# A nanobody against ribosomal protein uL22

A lysine on a short loop between two helices, followed directly by two arginines, marks the site considered here. The target is large ribosomal subunit protein uL22 from Phycisphaerae, possibly just one domain of it.

Target sequence: MPYTNVHRGARISPTKVRPVMDLIRSKPIDQADSILRMCKRRAAVYILRALDAARENARSAGDLTSDQMRRLVVSDARVDSGPTMKRFQPKDRGRAHAIKKRTSHITIAVDVK

Starting nanobody: QVKLQQSGGGLVQPGGSLRLSCAASESISNALFLGWYRQAPGNQRELVATIILGTKIGYADSVKGRFTISRDNAKNTVYLQMNNLEPGDTAVYYCNLDYDNDDDDTDDYWGQGTQVTVSS

Predicted structure:
Amino acid sequence: MPYTNVHRGARISPTKVRPVMDLIRSKPIDQADSILRMCKRRAAVYILRALDAARENARSAGDLTSDQMRRLVVSDARVDSGPTMKRFQPKDRGRAHAIKKRTSHITIAVDVK
Amino acid sequence: QVKLQQSGGGLVQPGGSLRLSCAASESISNALFLGWYRQAPGNQRELVATIILGTKIGYADSVKGRFTISRDNAKNTVYLQMNNLEPGDTAVYYCNLDYDNDDDDTDDYWGQGTQVTVSS
């Protein structure tokens, strides 16, 4: 049974998240953690947060031994589009420009291999 | 704008130690990413050490066990302690900070660079 976390409304576009998700999909959780710690991408921060939360969900459920916890793999790593937010940003000569701020819903599931 | 002022570095013999400092003009307590990079002549810049999410530390394999990244939030300063230095550690070292405020597009903040030369 997979242990899942969804981080909703991450302030990053899905197109920047997907390449990092591809690096960790199906990897053992400790390997995924190491990859994310050495990934210079803002997406890695959000994904690592979701990975930590999924691992903690597995631990707090209390159904897994320490050996099973070590055998967790990233069984699902996906991103969905979240709400797009409009913001106004100062630009040349004091005029404000509307900009779109995309968000993502980041799903990480872990399961015993 | 966050400004990063680096200090430390210099010339050291193999086996020696140096400590690099990177002082930020604003609080670093909420930084998502604190990192040290290095760039040797003719090479691409490489990530050496990180603190992510305030508490998670990573190191490149080539420096693991010899380098230690740390921070002092009261002084808004990030450190890189480099021990048992080798000639291959010769590079310009850059500190880097990233805060969680912008969408998918952040302006990284970078220090000015500090030369480290390991030579007998």

All structures and binding outcomes here come from computation, and none is a measurement. Numbering runs sequentially along each chain, without an antibody scheme. Each round makes swaps in the parent, the best binder so far, and compares the result with it.

## The CDR2 and CDR3 loops

Round 1 swaps I to Y at position 52 and D to I at position 108. The starting binder has no reliable pose, so neither old residue has known partners. The swaps decrease predicted affinity. The variant cannot be placed either, leaving the cause open.

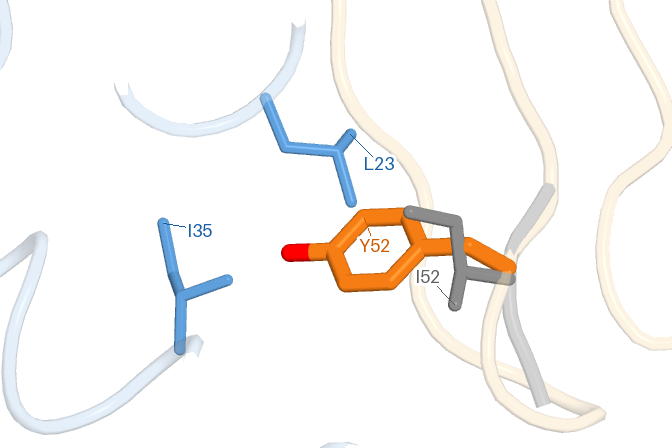
I to Y at position 52, overlaid on the new pose near target L23 and I35, with the old side chain gray, the new orange and the target blue. These views use one predicted model apiece and draw its polar contacts as dashes; only those that persist from model to model count as bonds in the text.

Round 2 swaps D to F at position 105, in CDR3, again with no known contacts to lose. With this swap, binding would probably improve, and the variant becomes the parent. A pose emerges, but F105 has no steady partner in it, so contacts do not explain the gain.

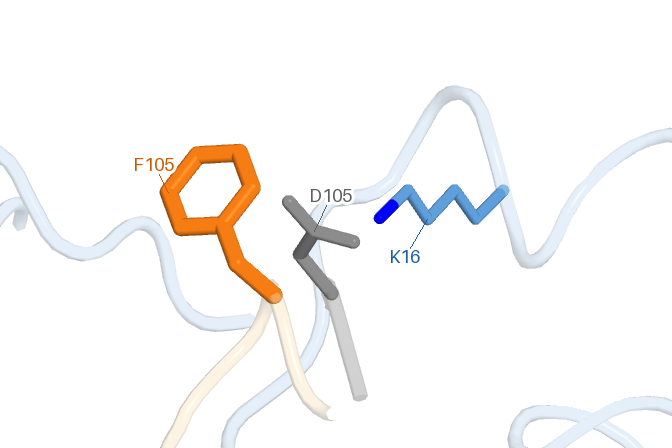
D to F at position 105, with target K16.

Round 3 swaps I to N at position 52 and K to R at position 56. I52 rests on target L48. K56 lies against target L48 and the like-charged R37, and forms a salt bridge with target D52. The predicted effect is a reduction in binding. The pose becomes uncertain, perhaps because asparagine is a poor partner for leucine, though either swap could be responsible.

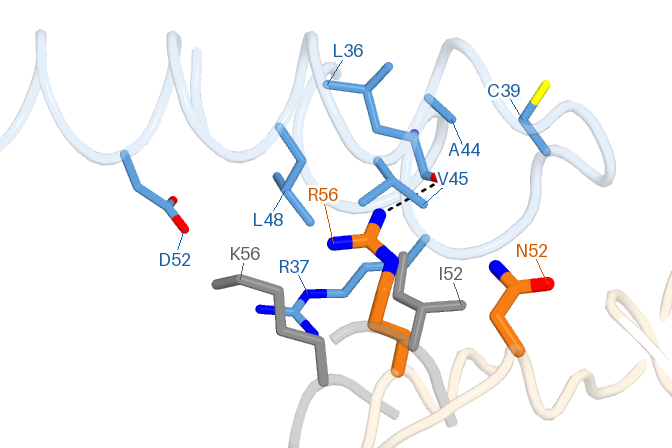
I to N at position 52 and K to R at position 56, with target R37, L48 and D52.

Round 4 swaps K to Y at position 56, giving up that salt bridge, and D to S at position 98, where D98 pairs with target K40. Predicted affinity increases, and both swaps are kept. Y56 lies against target R37 and L48 and hydrogen-bonds to D52, while S98 hydrogen-bonds to K40. Binder D102 and D104 gain salt bridges to target K101 and R41, respectively. Tyrosine plausibly keeps lysine's reach without repelling R37, but its share of the gain is unknown.

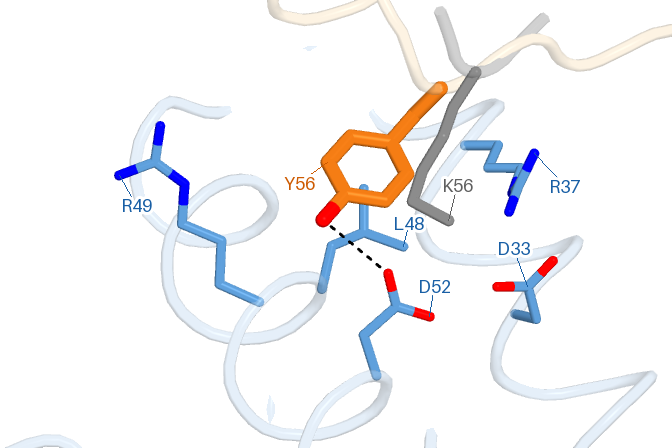
K to Y at position 56, with target R37, L48 and D52.

## The helix face around target V45

Round 5 swaps L to R at position 53, where L53 sits against target V45 and R49. Binding would probably be severely compromised, so the parent stays. No dependable pose remains. A positive charge near R49 may be costly in this version of the loop.

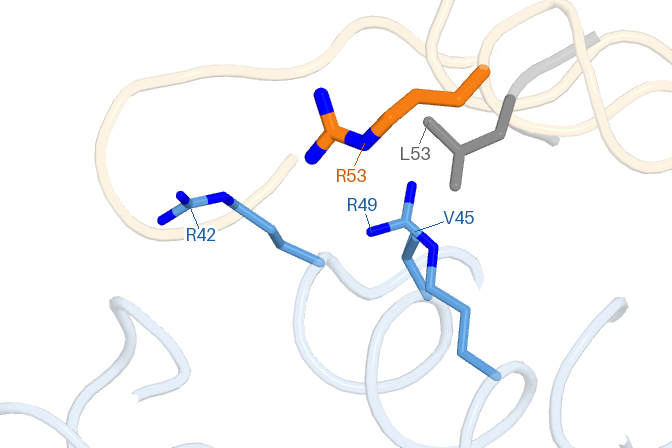
L to R at position 53, with target R42, V45 and R49.

Round 6 swaps I to L at position 52, L to R at position 53 and G to L at position 54. I52 now touches target R37, L53 touches V45 and R49, and G54 has no regular partner. The modelled effect is a large reduction. The pose is again lost, so the two leucines do not rescue the arginine here.

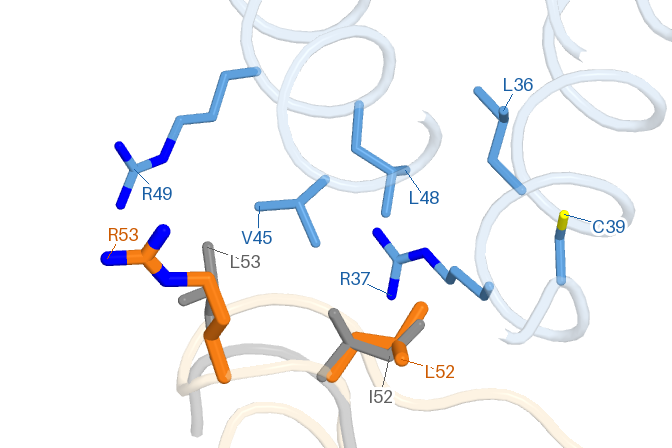
I to L at position 52 and L to R at position 53, overlaid on the parent's pose with target R37, V45 and R49.

Round 7 swaps F to A at position 33, I to L at position 52 and T to D at position 55. F33 touches target K40, I52 touches R37, and T55 makes no stable contact. Predicted affinity rises, and all three are carried forward. A33 still meets K40, L52 adds V45, and D55 stays free. Binder Y37 gains a hydrogen bond to K40, although D104 loses its bridge to R41. The smaller alanine may let K40 settle deeper, but no swap is tested alone.

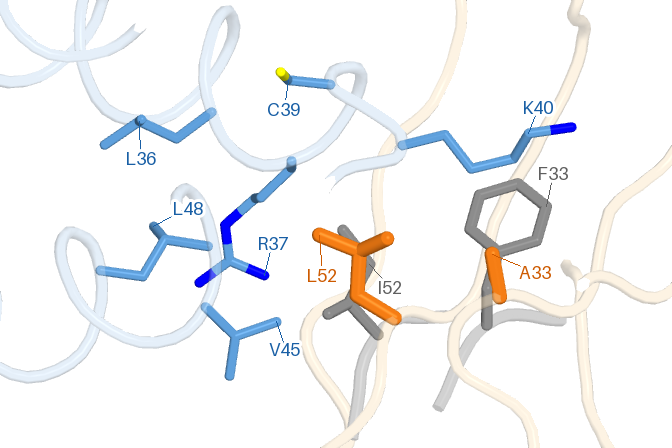
F to A at position 33 and I to L at position 52, with target R37, K40 and V45.

## Contacts with target D52 and K101

Round 8 swaps Y to V at position 56, D to Y at position 102 and D to Q at position 108. Y56 covers target R37, L48 and R49 and bonds to D52. D102 engages target Q89 and K101, and D108 pairs with K40. Binding would probably suffer badly. The binder can no longer be placed with confidence, plausibly because a ring and two salt bridges go at once.

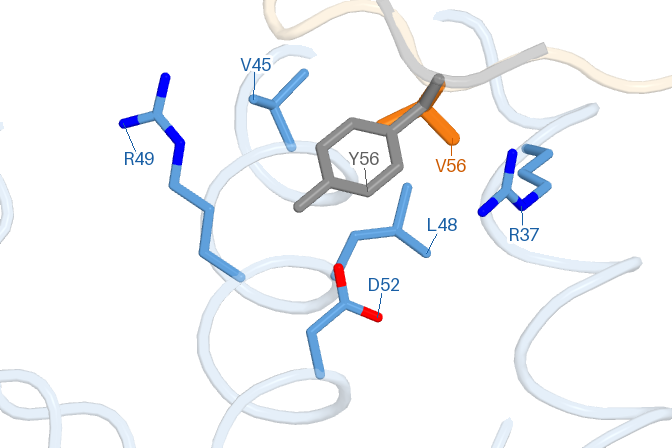
Y to V at position 56, overlaid on the parent's pose with target R37, L48 and D52.

Round 9 swaps only Y to T at position 56, removing the same ring. The predicted effect is a large loss, with no reliable pose. Threonine has a hydroxyl too, but is probably too short to cover target R37 and L48 and reach D52.

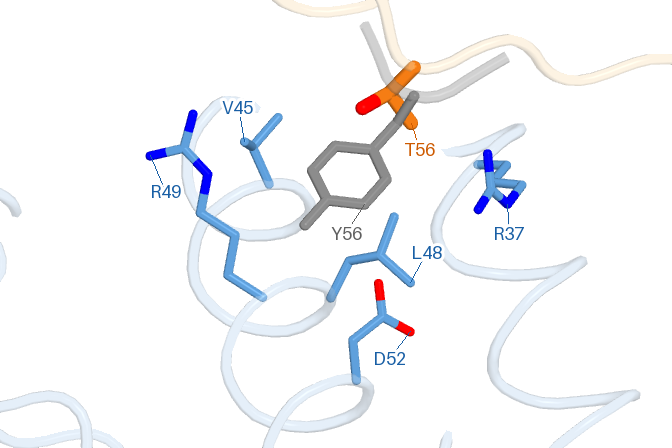
Y to T at position 56, with target R37, L48 and D52.

Round 10 repeats Y to T at position 56 and adds D to I at position 102, removing the acid that pairs with target K101. Predicted affinity falls sharply, and the pose is lost. Threonine alone already does this, so little is learned about position 102.

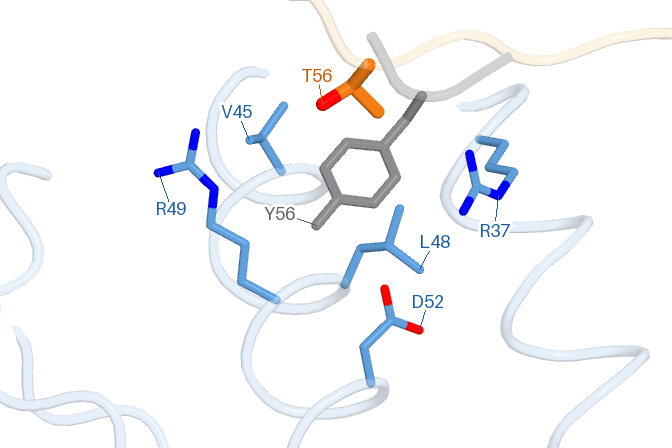
Y to T at position 56, with target R37, R49 and D52.

## The target's K40 loop and the adjoining helix

Round 11 swaps L to W at position 32 and S to W at position 98. L32 leans on target R42, and S98 touches and hydrogen-bonds to K40. Binding would probably be much weaker, so neither is kept. No trustworthy pose results, and two bulky rings may simply crowd this loop.

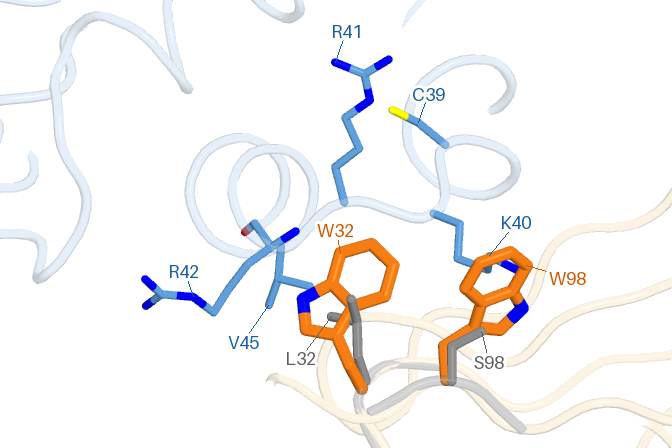
L to W at position 32 and S to W at position 98, overlaid on the parent's pose with target K40 and R42.

Round 12 swaps L to R at position 53 and G to L at position 54. L53 now only grazes target V45, and G54 has no steady partner. The predicted effect is an improvement, making this the parent. R53 lies on V45, and L54 covers V45 and R49, probably adding nonpolar contact that glycine cannot supply. This design differs from the round 6 variant only by A33 and D55, so the same swaps can fare oppositely in different surroundings.

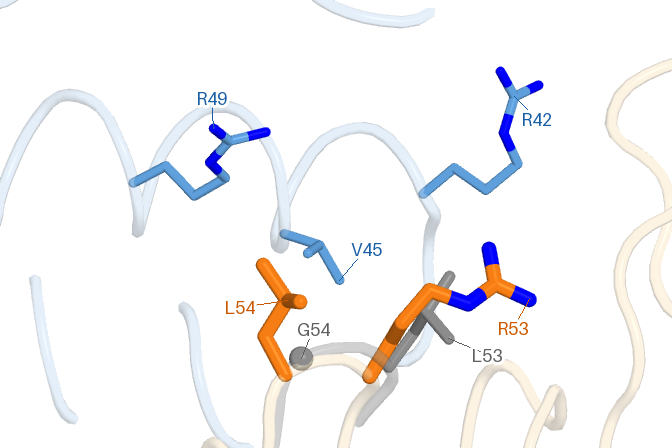
L to R at position 53 and G to L at position 54, with target R42, V45 and R49.

## The rim and the core of the interface

Round 13 swaps S to I at position 29, L to M at position 34 and N to T at position 101. Only N101 meets the target, brushing R42. Predicted affinity is essentially unaltered, and the parent stays. None of the new residues makes a lasting contact, which fits the neutral result.

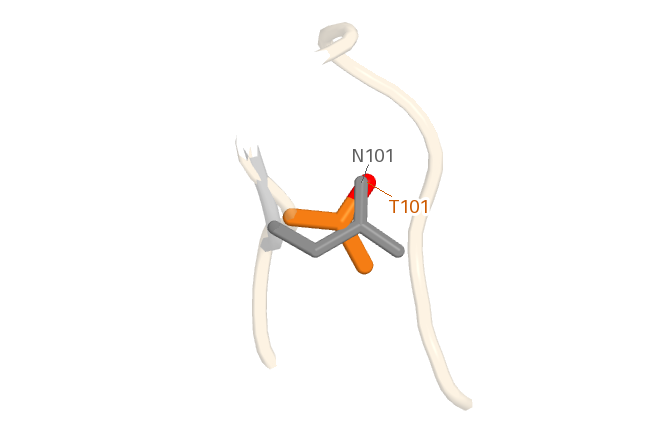
N to T at position 101, with no target residue close enough to draw.

Round 14 swaps S to I at position 29, N to T at position 101 and F to D at position 105. F105, like S29, has no stable partner, while N101 grazes target R42. Binding would probably be greatly compromised, and the pose is lost. The first two swaps were tolerated in round 13, so suspicion falls on D105, though contacts offer no explanation.

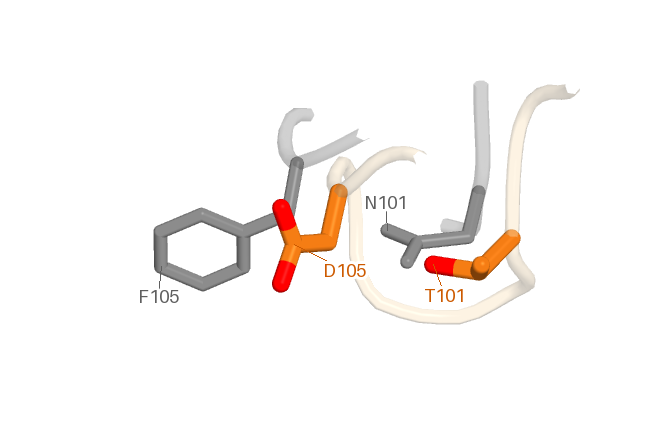
N to T at position 101 and F to D at position 105, overlaid on the parent's pose with no target residue nearby.

Round 15 swaps L to E at position 52, R to L at position 53 and Y to F at position 56. L52 touches target R37 and V45, R53 touches V45, and Y56 covers R37 and L48 while bonding to D52. The computed effect is a large reduction, without a dependable pose. Placing an acid against V45 and removing the hydroxyl that reaches D52 are both plausible causes.

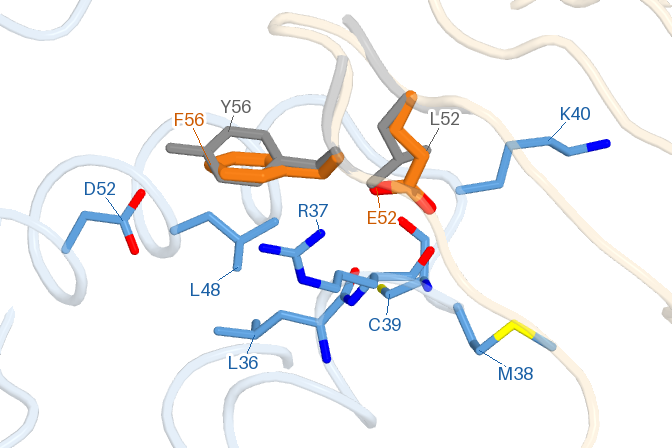
L to E at position 52 and Y to F at position 56, overlaid on the parent's pose with target R37, L48 and D52.

Round 16 swaps N to T at position 101 and F to D at position 105, whose only contact is N101's light touch on target R42. Predicted affinity drops steeply, and the pose again disappears. The loss in round 14 therefore does not require I29.

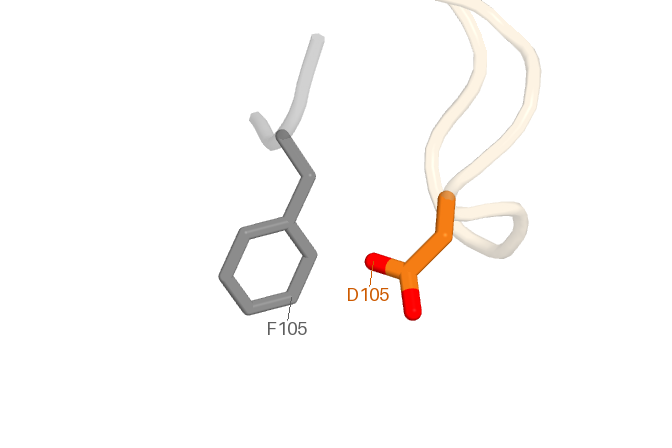
F to D at position 105, overlaid on the parent's pose with no target residue nearby.

Round 17 swaps N to Y at position 101, F to D at position 105 and D to I at position 107. Again, only N101 touches the target, at R42. Binding would probably improve, and this becomes the parent. Y101 still only brushes R42 and I107 is free, but D105 forms a salt bridge with target K16. Binder L47 and L52 gain contact with K40, and D102's backbone bonds to R42. Y101 or I107 may reshape CDR3 so that the aspartate becomes useful.

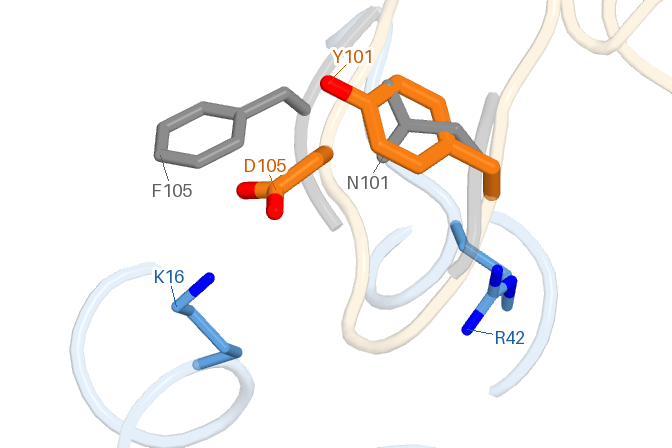
N to Y at position 101 and F to D at position 105, with target K16 and R42.

Round 18 swaps I to Y at position 57 and Y to W at position 59. I57's backbone hydrogen-bonds to target R37, and Y59 skims M38. The predicted effect is a reduction, and the parent stays. Both contacts survive, but those just gained by binder L47, L52 and D102 vanish, suggesting that the larger rings shift the binder.

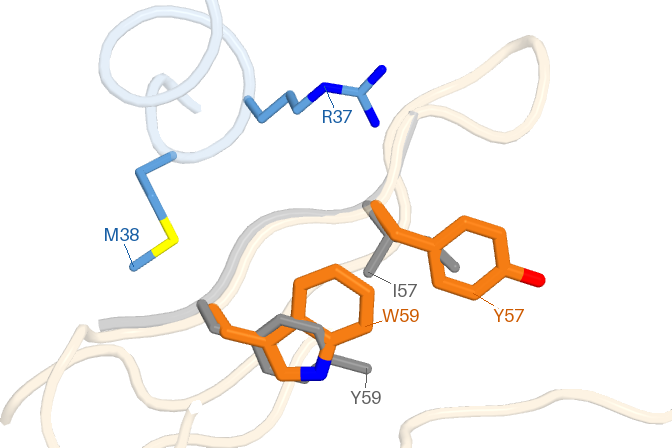
I to Y at position 57 and Y to W at position 59, with target R37 and M38.

## The whole interface

The round 17 design is the best overall, with a confidently modelled interface and far better predicted binding than the start.

Final nanobody: QVKLQQSGGGLVQPGGSLRLSCAASESISNALALGWYRQAPGNQRELVATILRLDYIGYADSVKGRFTISRDNAKNTVYLQMNNLEPGDTAVYYCNLSYDYDDDDTIDYWGQGTQVTVSS

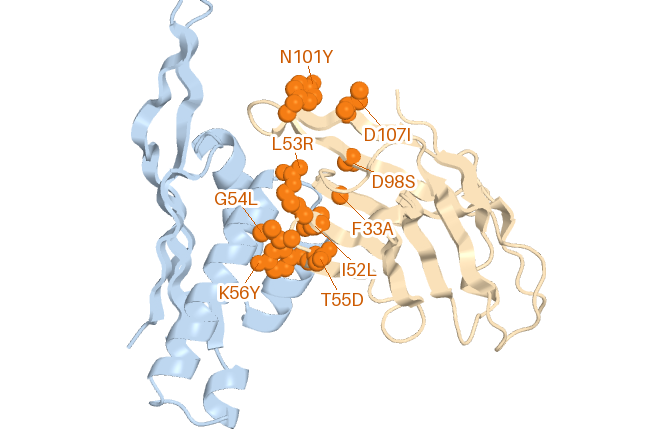
The final complex, with the target pale blue, the binder pale orange and side chains that differ from the start as orange spheres.

On the target's helix face, the predictions favor long side chains with nonpolar bulk. Binder L52, R53 and L54 gather around target V45, while Y56 spans target R37 and L48 and offers a hydroxyl to D52. Target K40 is held by contacts from binder A33, L47 and L52 and hydrogen bonds from Y37 and N96.

The remaining basic surface favors acids in CDR3: binder D100 pairs with target R42, D102 with K101, D104 with R41 and D105 with K16, while D103 hydrogen-bonds to target S13.

The predictions argue against a short side chain at binder position 56. Less certainly, since these swaps came in groups, they disfavor polar residues at 52 and larger rings at 32, 98, 57 and 59. R53 and D105 are favored only in suitable surroundings, so neither should be transplanted alone.